# Designing a minibinder against a bacterial DUF4440 domain-containing protein

The target is a DUF4440 domain-containing protein from Bacteria, possibly one domain of a longer chain.

Target sequence: MGLKDGVNAAWDKALSPLFEEFSTEVQVQSVDKAATTVDPLYDEPVAEKVFTDPVMVHARVKLKKERLVLPGGEDIEIDGKVTVRSDELDAKGIALDIGSRVIFQSERYTVVHRETRAQVGEKFLLVRVAVVRETA

Starting minibinder: SFEDLKAIIEVLFEIFIDSPIFDKFKDELQKIQKKHKKNPKNPKNLVKIFEDLVKIFEKIIKNNGGFSKKSKETLKSLKEVSKFLKKIVKANQ

In silico complex, binder last:
């Protein structure tokens, strides 16, 4: 058994279940791109984003106002970070992309930054997103 | 590769840091994190970091009267992984 196989076994048998045990439930909604695109042929603008139905995922949530410096040197103000297992997102068919909504403790948050973490081979075990609380 | 070891260490840090149950070990976790950053590519150092994190988890289980039975089985699995990782790193010398 090689090192990669040992790491994958550690994830499957120990780390993934441990992550879930220390996680909380959040709801995630994606932007429905087909429903939110303005089509000039119809002459009917879409006034706002359309979100998919909420899907529950297990996440680690850290709510803390901080300034996040993006790779291009631009910084943004965020209200927290949310981390989810990549395989849970894949199994539930959601991507947790920028613009997605996270619902936690009845508050709505928008994903403003997304990164993958914990690389094994060409796969990442975790997705971490930065979120901003919605004001409307 | 050692990138794979870094991944499971990163997962353990993600789980442990900012969890209230690990607050008593916050300083120890930060020291381990600093050791990781100083020598991030040395396989022996990575295995040592993994061992140190597993020891912290073991202390948490003992101090809190244990998490679930599942958590105790997880600790056993992590110890087995640690032994396996030591063998792999030693064999590659």
């Amino acid at each position: 058994m090689g090192l990669k196989d040992g790491v994958n076994a550690a994830w499957d048998k120990a780390l993934s279940p441990l992550f879930e045990e220390f996680s909380t439930e959040v709801q995630v909604q994606s932007v429905d791109k087909a429903a939110t695109t303005v089509d000039p042929l119809y002459d009917e603008p879409v006034a706002e984003k359309v979100f998919t139905d909420p899907v529950m995922v297990h996440a680690r949530v850290k709510l803390k106002k901080e300034r996040l410096v993006l790779p291009g040197g631009e910084d943004i103000e965020i209200d927290g970070k949310v981390t989810v297992r990549s395989d849970e997102l894949d199994a539930k068919g959601i991507a947790l992309d920028i613009g997605s909504r996270v619902i936690f403790q009845s508050e709505r948050y928008t994903v403003v930054h997304r990164e993958t973490r914990a690389q094994v081979g060409e796969k990442f075990l975790l997705v971490r997103v930065a979120v901003v609380r919605e004001t409307a | 590769s050692f990138e794979d070891l870094k991944a499971i260490i990163e997962v353990l840090f993600e789980i442990f840091i900012d969890s209230p149950i690990f607050d008593k070990f916050k300083d120890e976790l930060q020291k381990i994190q600093k050791k990781h950053k100083k020598n991030p590519k040395n396989p022996k150092n990575l295995v040592k970091i993994f061992e140190d994190l597993v020891k912290i988890f073991e202390k948490i289980i003992k101090n809190n009267g244990g998490f679930s039975k599942k958590s105790k089985e997880t600790l056993k699995s992590l110890k087995e992984v640690s032994k396996f990782l030591k063998k792999i790193v030693k064999a590659n010398q």

Every structure here is computed, and each verdict on binding comes from how the interface looks in that predicted structure, not from a measurement.

## Valine 11 to leucine

The starting design serves as the first parent, meaning the best design so far. Its Val11 sits on helix 1 and nestles against the target's Trp11, Leu15 and Leu126, a wholly greasy neighborhood. The substitution keeps the side chain hydrophobic but makes it larger.

Applied to the parent, valine 11 to leucine is predicted to disfavor binding strongly, so the parent stays. The model no longer settles on a trustworthy placement of the binder, so Leu11's contacts cannot be read. Since greasiness is preserved, the added size may be what this spot tolerates poorly.

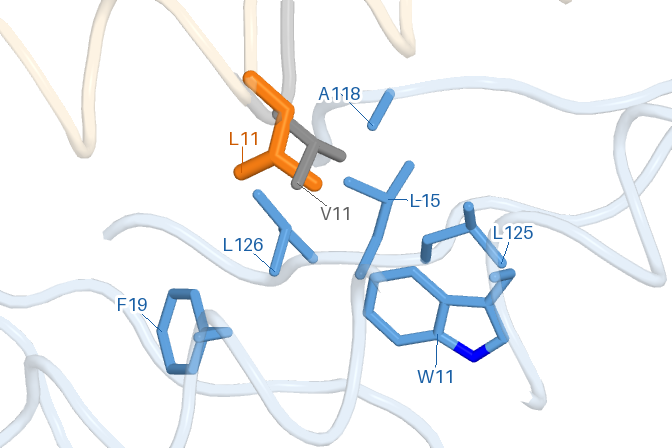
Close-up of valine 11 to leucine, with the old side chain gray, the new one orange, and target residues Trp11, Leu15, Phe19, Ala118, Leu125 and Leu126 blue. Throughout, dashed lines are the polar contacts of just the one model drawn; the text goes by what most predictions agree on, which may be fewer bonds.

## Serine 71 to histidine

Ser71, on helix 4 of the binder, hydrogen-bonds to the target's Glu21. Histidine is larger but also polar.

Grafting serine 71 to histidine onto the parent leaves its predicted grip on the target unchanged, and the substitution is not carried forward. His71 keeps the hydrogen bond to Glu21 and adds side-chain contact with it. Elsewhere, the binder's Glu14 gains a salt bridge with the target's Lys62, while the binder's Phe67 loses its contact with the target's Phe22. A plausible reading is that either polar residue can serve Glu21.

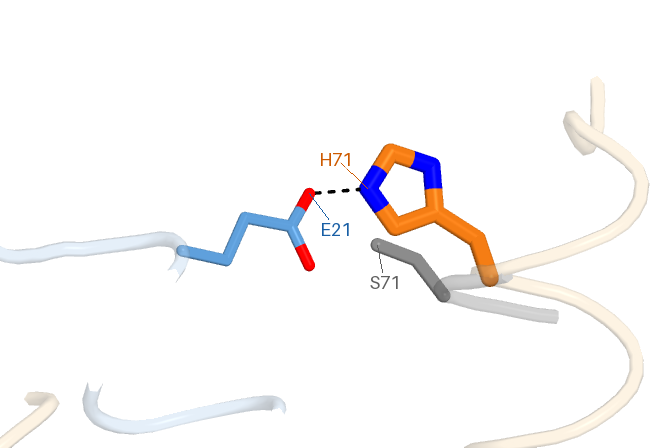
Close-up of serine 71 to histidine beside the target's Glu21.

## Isoleucine 8 to histidine

Ile8 lies on helix 1, one turn before Val11, and rests on the target's Val7 and Leu15. Histidine brings a polar ring to this hydrophobic patch.

Swapped into the parent, the isoleucine 8 to histidine change is predicted to impair binding, and the parent stays. His8 still touches Val7 and Leu15, reaches Trp11, and hydrogen-bonds to the backbone of Val7. Meanwhile, the binder's Asp4 loses its hydrogen bond to the backbone of the target's Gly121. The new polar contact probably does not repay placing a polar group among greasy neighbors.

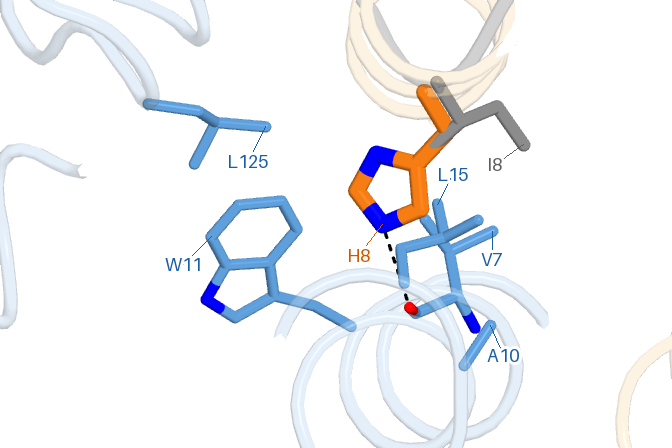
Close-up of isoleucine 8 to histidine, with target residues Val7, Ala10, Trp11, Leu15 and Leu125.

## Phenylalanine 22 to arginine

Both chains have a phenylalanine at position 22. The binder's Phe22, in a loop, lies against the target's Phe22, at the end of a target helix. Arginine replaces the aromatic ring with a long, charged side chain.

Applied to the parent, phenylalanine 22 to arginine is predicted to disfavor binding, and it is dropped. Arg22 keeps no lasting contact with the target, and the binder's Ser19 loses its hydrogen bond to the target's Arg60. The likely cost is the lost pairing of two aromatic residues, which a charged side chain does not replace.

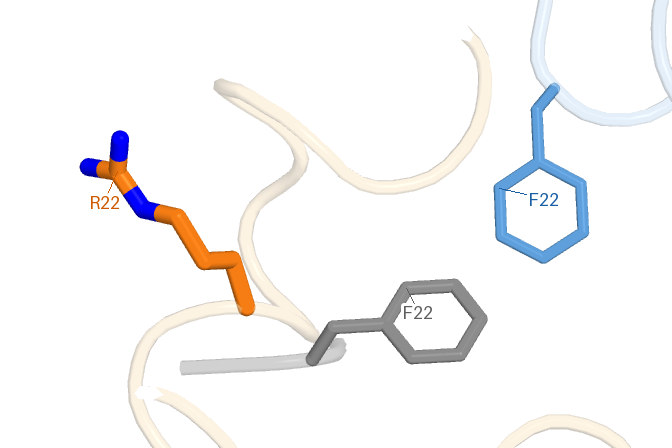
Close-up of phenylalanine 22 to arginine beside the target's Phe22.

## Glutamate 3 to leucine

Glu3, near the start of helix 1, only grazes the target's Gln119. The substitution trades a negative charge for a greasy side chain.

Grafting glutamate 3 to leucine onto the parent leaves its computed grip on the target unchanged, so the parent stays. Leu3 grazes Gln119 just as lightly. With so little contact before or after, the side chain here probably has little to act on.

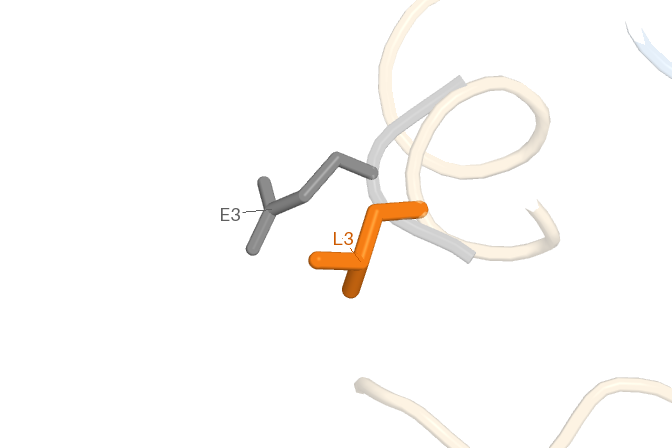
Close-up of glutamate 3 to leucine, with no target residue close enough to be drawn.

## Glutamate 10 to serine with glutamate 14 to lysine

These two helix 1 residues face a basic part of the target. Glu10 forms a salt bridge with Arg117, hydrogen-bonds to the backbone of Ala118, and touches both. Glu14 forms salt bridges with Arg60 and Arg128, hydrogen-bonds to Thr83, and lies against Thr83 and Leu126; its own backbone also hydrogen-bonds to Arg60. The pair of substitutions removes one negative charge and reverses the other.

Swapped into the parent together, they are predicted to impair binding severely, and the parent stays. No reliable binding arrangement emerges, so there are no new contacts to interpret. Losing negative charge opposite several arginines is a likely cause, but the pair cannot show how much each substitution contributes.

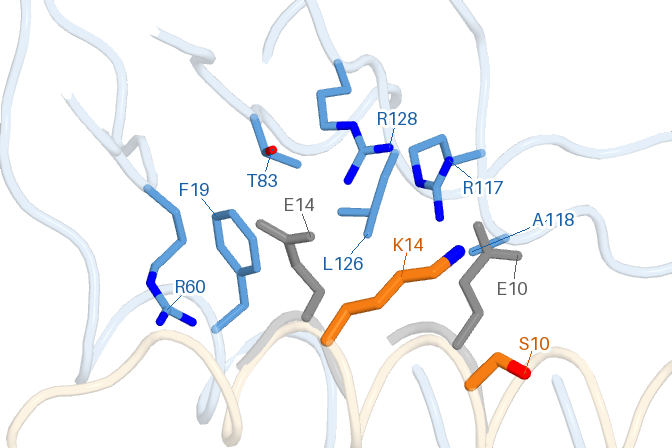
Close-up of glutamate 14 to lysine and glutamate 10 to serine, with target residues Phe19, Arg60, Thr83, Arg117, Ala118, Leu126 and Arg128.

## Isoleucine 8 to leucine

This design returns to Ile8 and its contacts with the target's Val7 and Leu15. Leucine has the same number of atoms and the same greasy character, but a different branching pattern.

Applied to the parent, isoleucine 8 to leucine is predicted to favor binding, and the result becomes the new parent. Leu8 keeps Val7 and Leu15 and adds Ala10. The wider hydrophobic contact is a reasonable explanation, and it agrees with the poorer showing of histidine here.

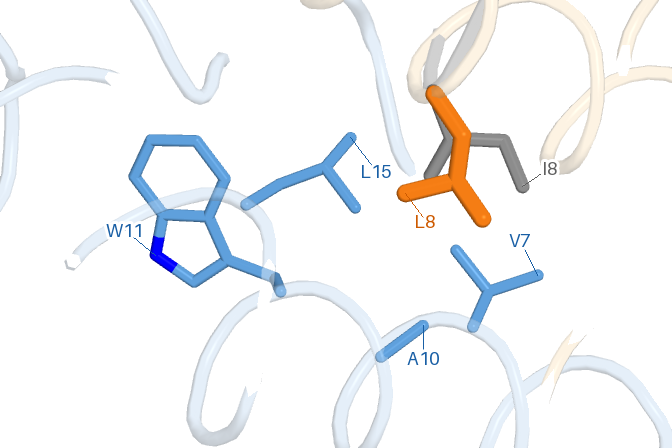
Close-up of isoleucine 8 to leucine, with target residues Val7, Ala10, Trp11 and Leu15.

## Leucine 12 to glutamine

Leu12, also on helix 1, presses against the target's Leu15. Glutamine is similar in length but polar.

Grafting leucine 12 to glutamine onto the parent is predicted to loosen its grip on the target greatly, so the parent stays. Gln12 still touches Leu15, but helix 4 of the binder shifts its contacts: Thr74 leaves Ala14 and hydrogen-bonds to Glu21, Leu78 trades Leu15 for Leu18, and Lys70 now meets Glu21. Ser19 also loses its hydrogen bond to Arg60. A polar group against a leucine is probably a poor match, even with contact retained.

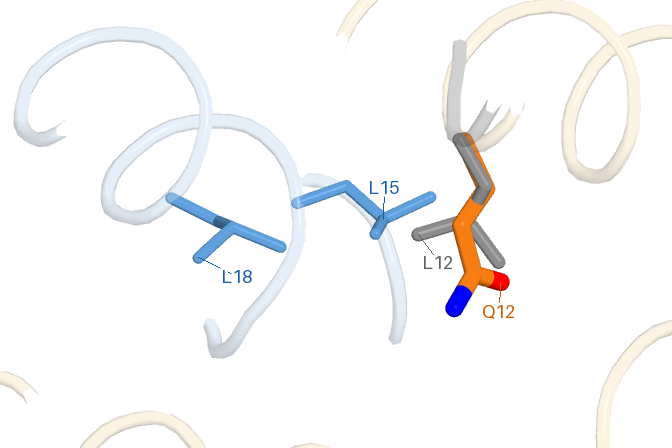
Close-up of leucine 12 to glutamine, with target residues Leu15 and Leu18.

## Isoleucine 15 to phenylalanine

Ile15, toward the end of helix 1, sits among the target's Leu18, Phe19 and Phe22, while its backbone hydrogen-bonds to Arg60. Phenylalanine stays hydrophobic but is bulkier and aromatic.

Swapped into the parent, the isoleucine 15 to phenylalanine change is predicted to impair binding strongly, and it is discarded. Phe15 keeps Leu18, Phe22 and the backbone hydrogen bond, and touches Arg60, but loses Phe19. Nearby, Glu14 gains a salt bridge with Arg117 yet no longer lies against Thr83. The extra bulk may fit badly here, though the modest contact changes do not fully explain so large a drop.

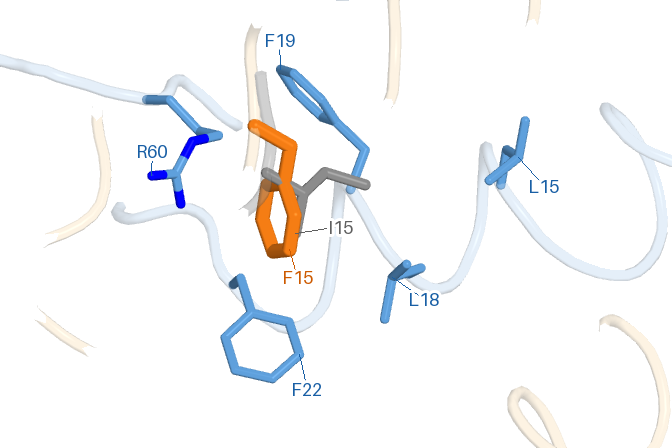
Close-up of isoleucine 15 to phenylalanine, with target residues Leu15, Leu18, Phe19, Phe22 and Arg60.

## Alanine 7 to arginine with leucine 78 to glutamine

Ala7, on helix 1, touches the target's Ala118 and Gln119. Leu78, on helix 4, touches Ala14 and Leu15. One substitution adds a large charged side chain; the other replaces a greasy one with a polar one.

Applied to the parent together, they are predicted to disfavor binding, and the parent stays. The binder is modelled in a different placement, where Arg7 contacts Gln119 and hydrogen-bonds to both its side chain and backbone, while Gln78 touches Leu18. Because the whole arrangement moves and both substitutions arrive together, neither can be singled out.

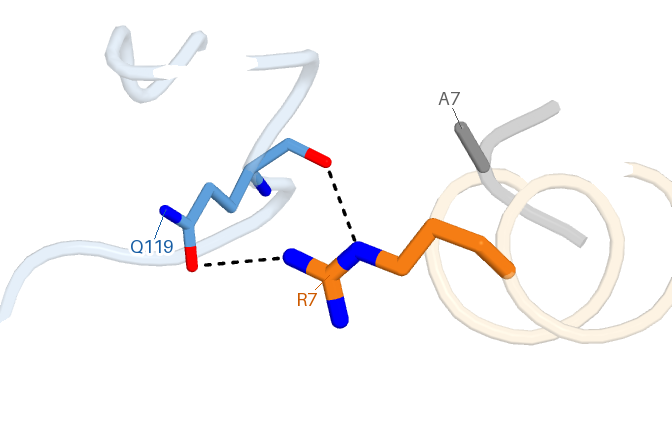
Close-up of alanine 7 to arginine beside the target's Gln119, with the old binder laid onto the new pose.

## Valine 81 to serine with isoleucine 88 to phenylalanine

Both residues are on helix 4. Val81 touches the target's Ala10, and Ile88 touches Leu3 near the start of the target chain. The first becomes small and polar, the second larger and aromatic.

Grafting both onto the parent improves its predicted grip on the target, and the double substitution defines the new parent. Ser81 now only brushes Ala10, whereas Phe88 keeps Leu3 and adds Gly2. The binder's Asp18 loses its contact with Lys62. The wider reach of Phe88 is a tempting explanation, but the two substitutions are never separated.

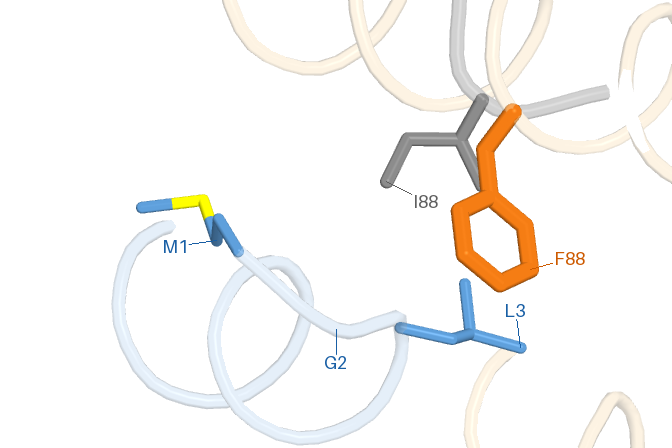
Close-up of isoleucine 88 to phenylalanine, with target residues Met1, Gly2 and Leu3.

## Aspartate 4 to glycine

Asp4, early in helix 1, touches the target's Val7 and Val120 and hydrogen-bonds to the backbone of Gly121. Glycine removes the side chain altogether.

Swapped into the parent, the aspartate 4 to glycine change does not alter predicted binding, so the parent stays. Gly4 only skims the two valines, but the neighboring Glu3 now hydrogen-bonds to the backbone of Gly121 and touches Gln119. That replacement may offset the loss, even though Ala7 leaves Gln119 and Glu14 loses its salt bridge with Lys62. Leu8 also exchanges Ala10 for Trp11.

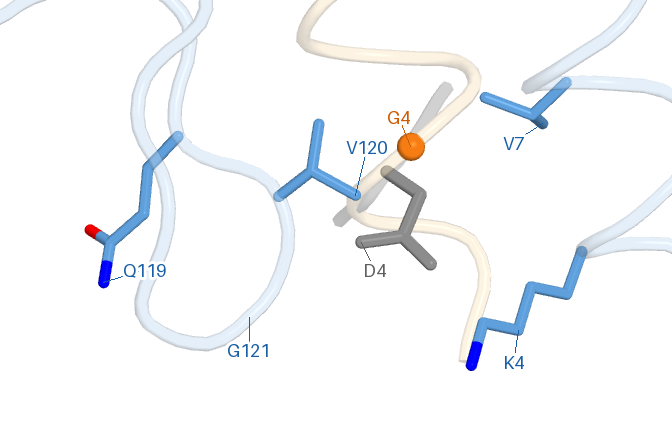
Close-up of aspartate 4 to glycine, with target residues Lys4, Val7, Gln119, Val120 and Gly121.

## Leucine 8 to lysine

The parent's Leu8 contacts the target's Val7, Ala10 and Leu15. Lysine puts a positive charge at the end of a long chain in the same place.

Applied to the parent, leucine 8 to lysine is predicted to disfavor binding strongly, and it is not kept. Lys8 forms a salt bridge with the target's Asp12 and touches Trp11 and Leu15, but gives up Val7 and Ala10. Around it, Asp4 loses its hydrogen bond to Gly121, Ala7 leaves Gln119, and Phe88 leaves Gly2. One new salt bridge evidently does not make up for a charge in a hydrophobic patch, as far as the model can tell.

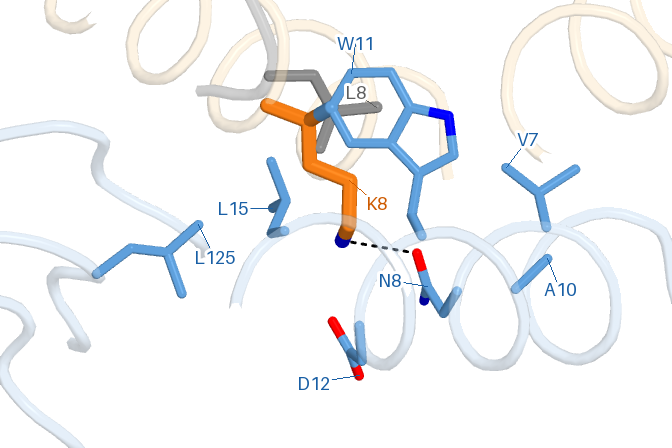
Close-up of leucine 8 to lysine, with target residues Val7, Asn8, Ala10, Trp11, Asp12, Leu15 and Leu125.

## Phenylalanine 67 to methionine

In the parent, the binder's Phe67, in a loop, makes only glancing contact with the target's Phe22. Methionine is also hydrophobic, but flexible and not aromatic.

Grafting phenylalanine 67 to methionine onto the parent leaves its predicted grip on the target unchanged, so the parent stays. Met67 has no lasting contact with the target, while Glu10 gains a salt bridge with Arg117. So slight a contact probably had little to lose.

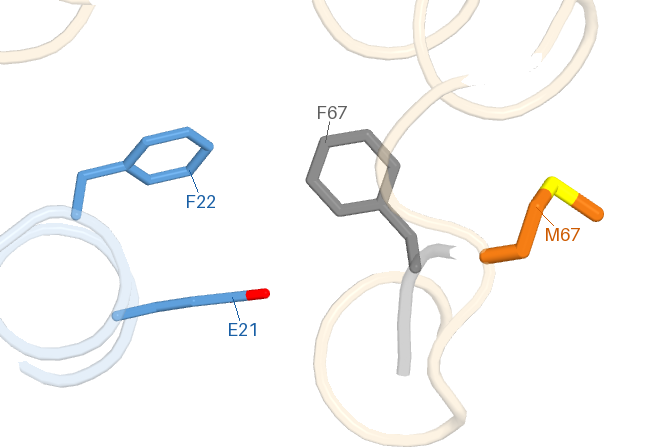
Close-up of phenylalanine 67 to methionine, with target residues Glu21 and Phe22.

## Isoleucine 60 to tryptophan

Ile60, on helix 3, has no lasting contact with the target. Tryptophan is much larger and aromatic.

Swapped into the parent, the isoleucine 60 to tryptophan change is predicted to boost binding, and this design becomes the parent. Trp60 reaches the target's Phe22, creating a contact where there was none. An added aromatic contact with an exposed phenylalanine is the likely reason.

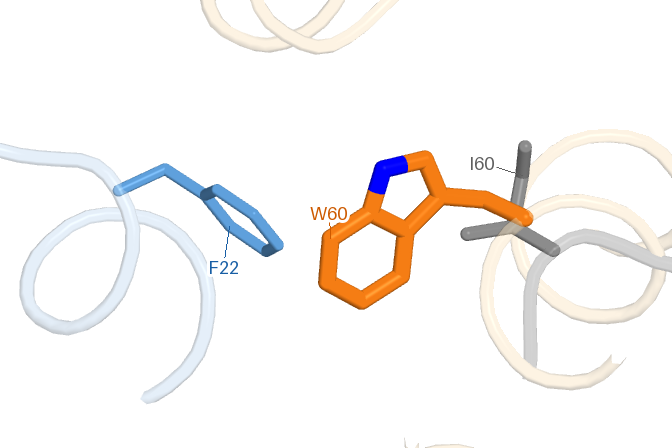
Close-up of isoleucine 60 to tryptophan beside the target's Phe22.

## Serine 77 to aspartate

Ser77, on helix 4, rests against the target's Lys13. Aspartate introduces a negative charge beside that positive one.

Applied to the parent, serine 77 to aspartate is predicted to be binding-neutral, and the parent stays. Asp77 touches Lys13 as before, but no salt bridge appears in the model. The opposite charges alone seem to add little here.

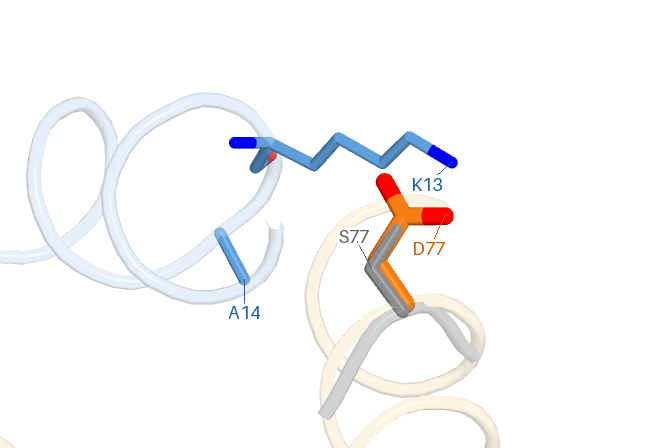
Close-up of serine 77 to aspartate, with target residues Lys13 and Ala14.

## Phenylalanine 25 to tyrosine

Phe25, in a binder loop, does not touch the target. Tyrosine keeps the ring and adds a hydroxyl.

Grafting phenylalanine 25 to tyrosine onto the parent leaves its computed grip on the target unchanged, and the parent stays. Tyr25 makes no contact either, which fits the flat result.

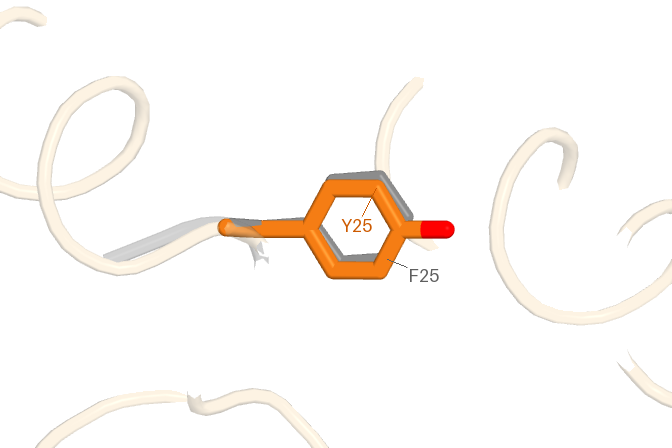
Close-up of phenylalanine 25 to tyrosine, with no target residue close enough to be drawn.

## Threonine 74 to isoleucine

Thr74, on helix 4, touches the target's Ala14 and Leu18. Isoleucine is larger and fully hydrophobic.

Swapped into the parent, the threonine 74 to isoleucine change does not alter predicted binding, and it is not adopted. Ile74 keeps Leu18 but trades Ala14 for Pro17. The binder's Phe50 gains contact with Leu15, while Ser71 loses its hydrogen bond to Glu21. These gains and losses may roughly cancel.

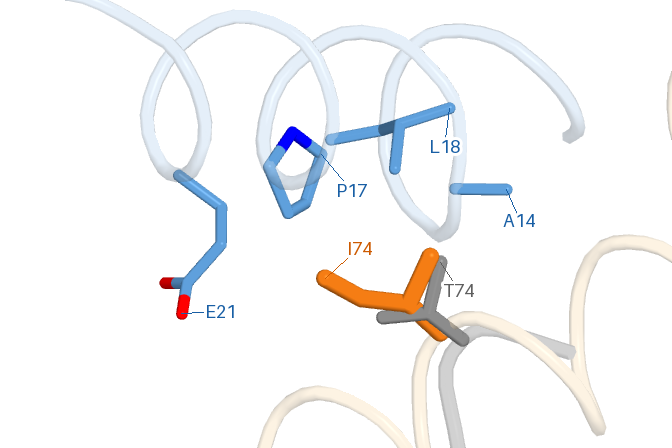
Close-up of threonine 74 to isoleucine, with target residues Ala14, Pro17, Leu18 and Glu21.

## Lysine 70 to arginine

Lys70, at the start of helix 4, just grazes the target's Pro17. Arginine preserves the positive charge in a larger side chain.

Applied to the parent, lysine 70 to arginine is predicted to be binding-neutral, so the parent remains. Arg70 has no lasting contact with the target. Losing a glancing touch while keeping the charge plausibly changes little.

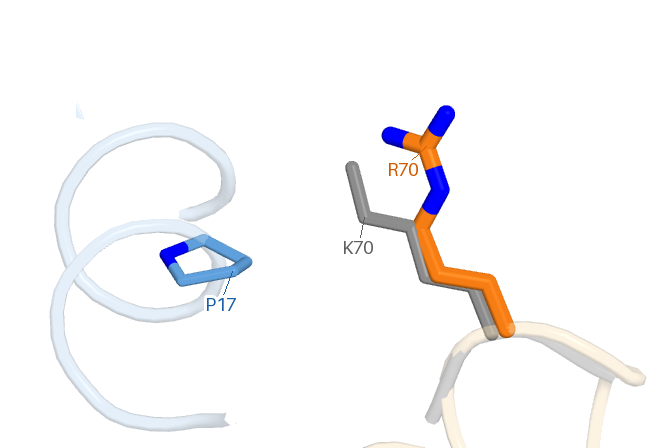
Close-up of lysine 70 to arginine beside the target's Pro17.

## The best design

The overall best is the parent carrying leucine 8, serine 81, phenylalanine 88 and tryptophan 60. It is predicted to bind far better than the starting design, with a confidently modelled interface.

Final sequence: SFEDLKALIEVLFEIFIDSPIFDKFKDELQKIQKKHKKNPKNPKNLVKIFEDLVKIFEKWIKNNGGFSKKSKETLKSLKESSKFLKKFVKANQ

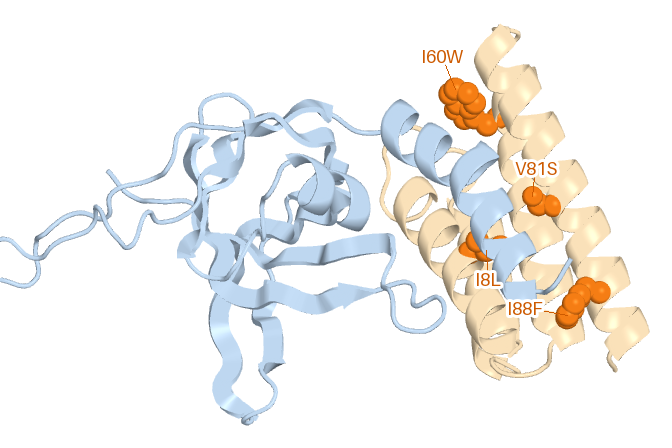
The whole final complex, with the target pale blue, the binder pale orange, and the side chains that differ from the start shown as orange spheres.

## What this target wants from a binder

The predictions favor a hydrophobic stripe along binder helix 1, set against the target's Val7, Ala10, Trp11, Leu15 and Leu18. Position 8 gives the clearest lesson: leucine is preferred to isoleucine, while histidine and lysine do worse than the greasy residues they replace, even with new polar contacts. Position 12 favors leucine over glutamine. Positions 11 and 15 favor valine and isoleucine over the larger leucine and phenylalanine, so being hydrophobic is not enough; size appears to matter too.

The target's Phe22 rewards aromatic partners. Keep phenylalanine at binder position 22 rather than arginine, and place tryptophan at position 60. Phenylalanine at position 88 may help by covering Gly2 and Leu3, but it was tested only alongside serine 81.

Near the target's Arg60, Arg117 and Arg128, glutamates at positions 10 and 14 suit the local charge. Avoid replacing them together with serine and lysine; their separate importance is unresolved. Likewise, the setback with arginine 7 and glutamine 78 cannot be assigned to either one.

Positions 3, 4, 25, 67, 70, 71, 74 and 77 look tolerant of the substitutions tried, which leaves room for other design needs. The broader advice is to protect the well-fitted hydrophobic core, match the basic patch with negative charge, and seek new aromatic contact at the edges, while treating all of this as prediction until binding is tested.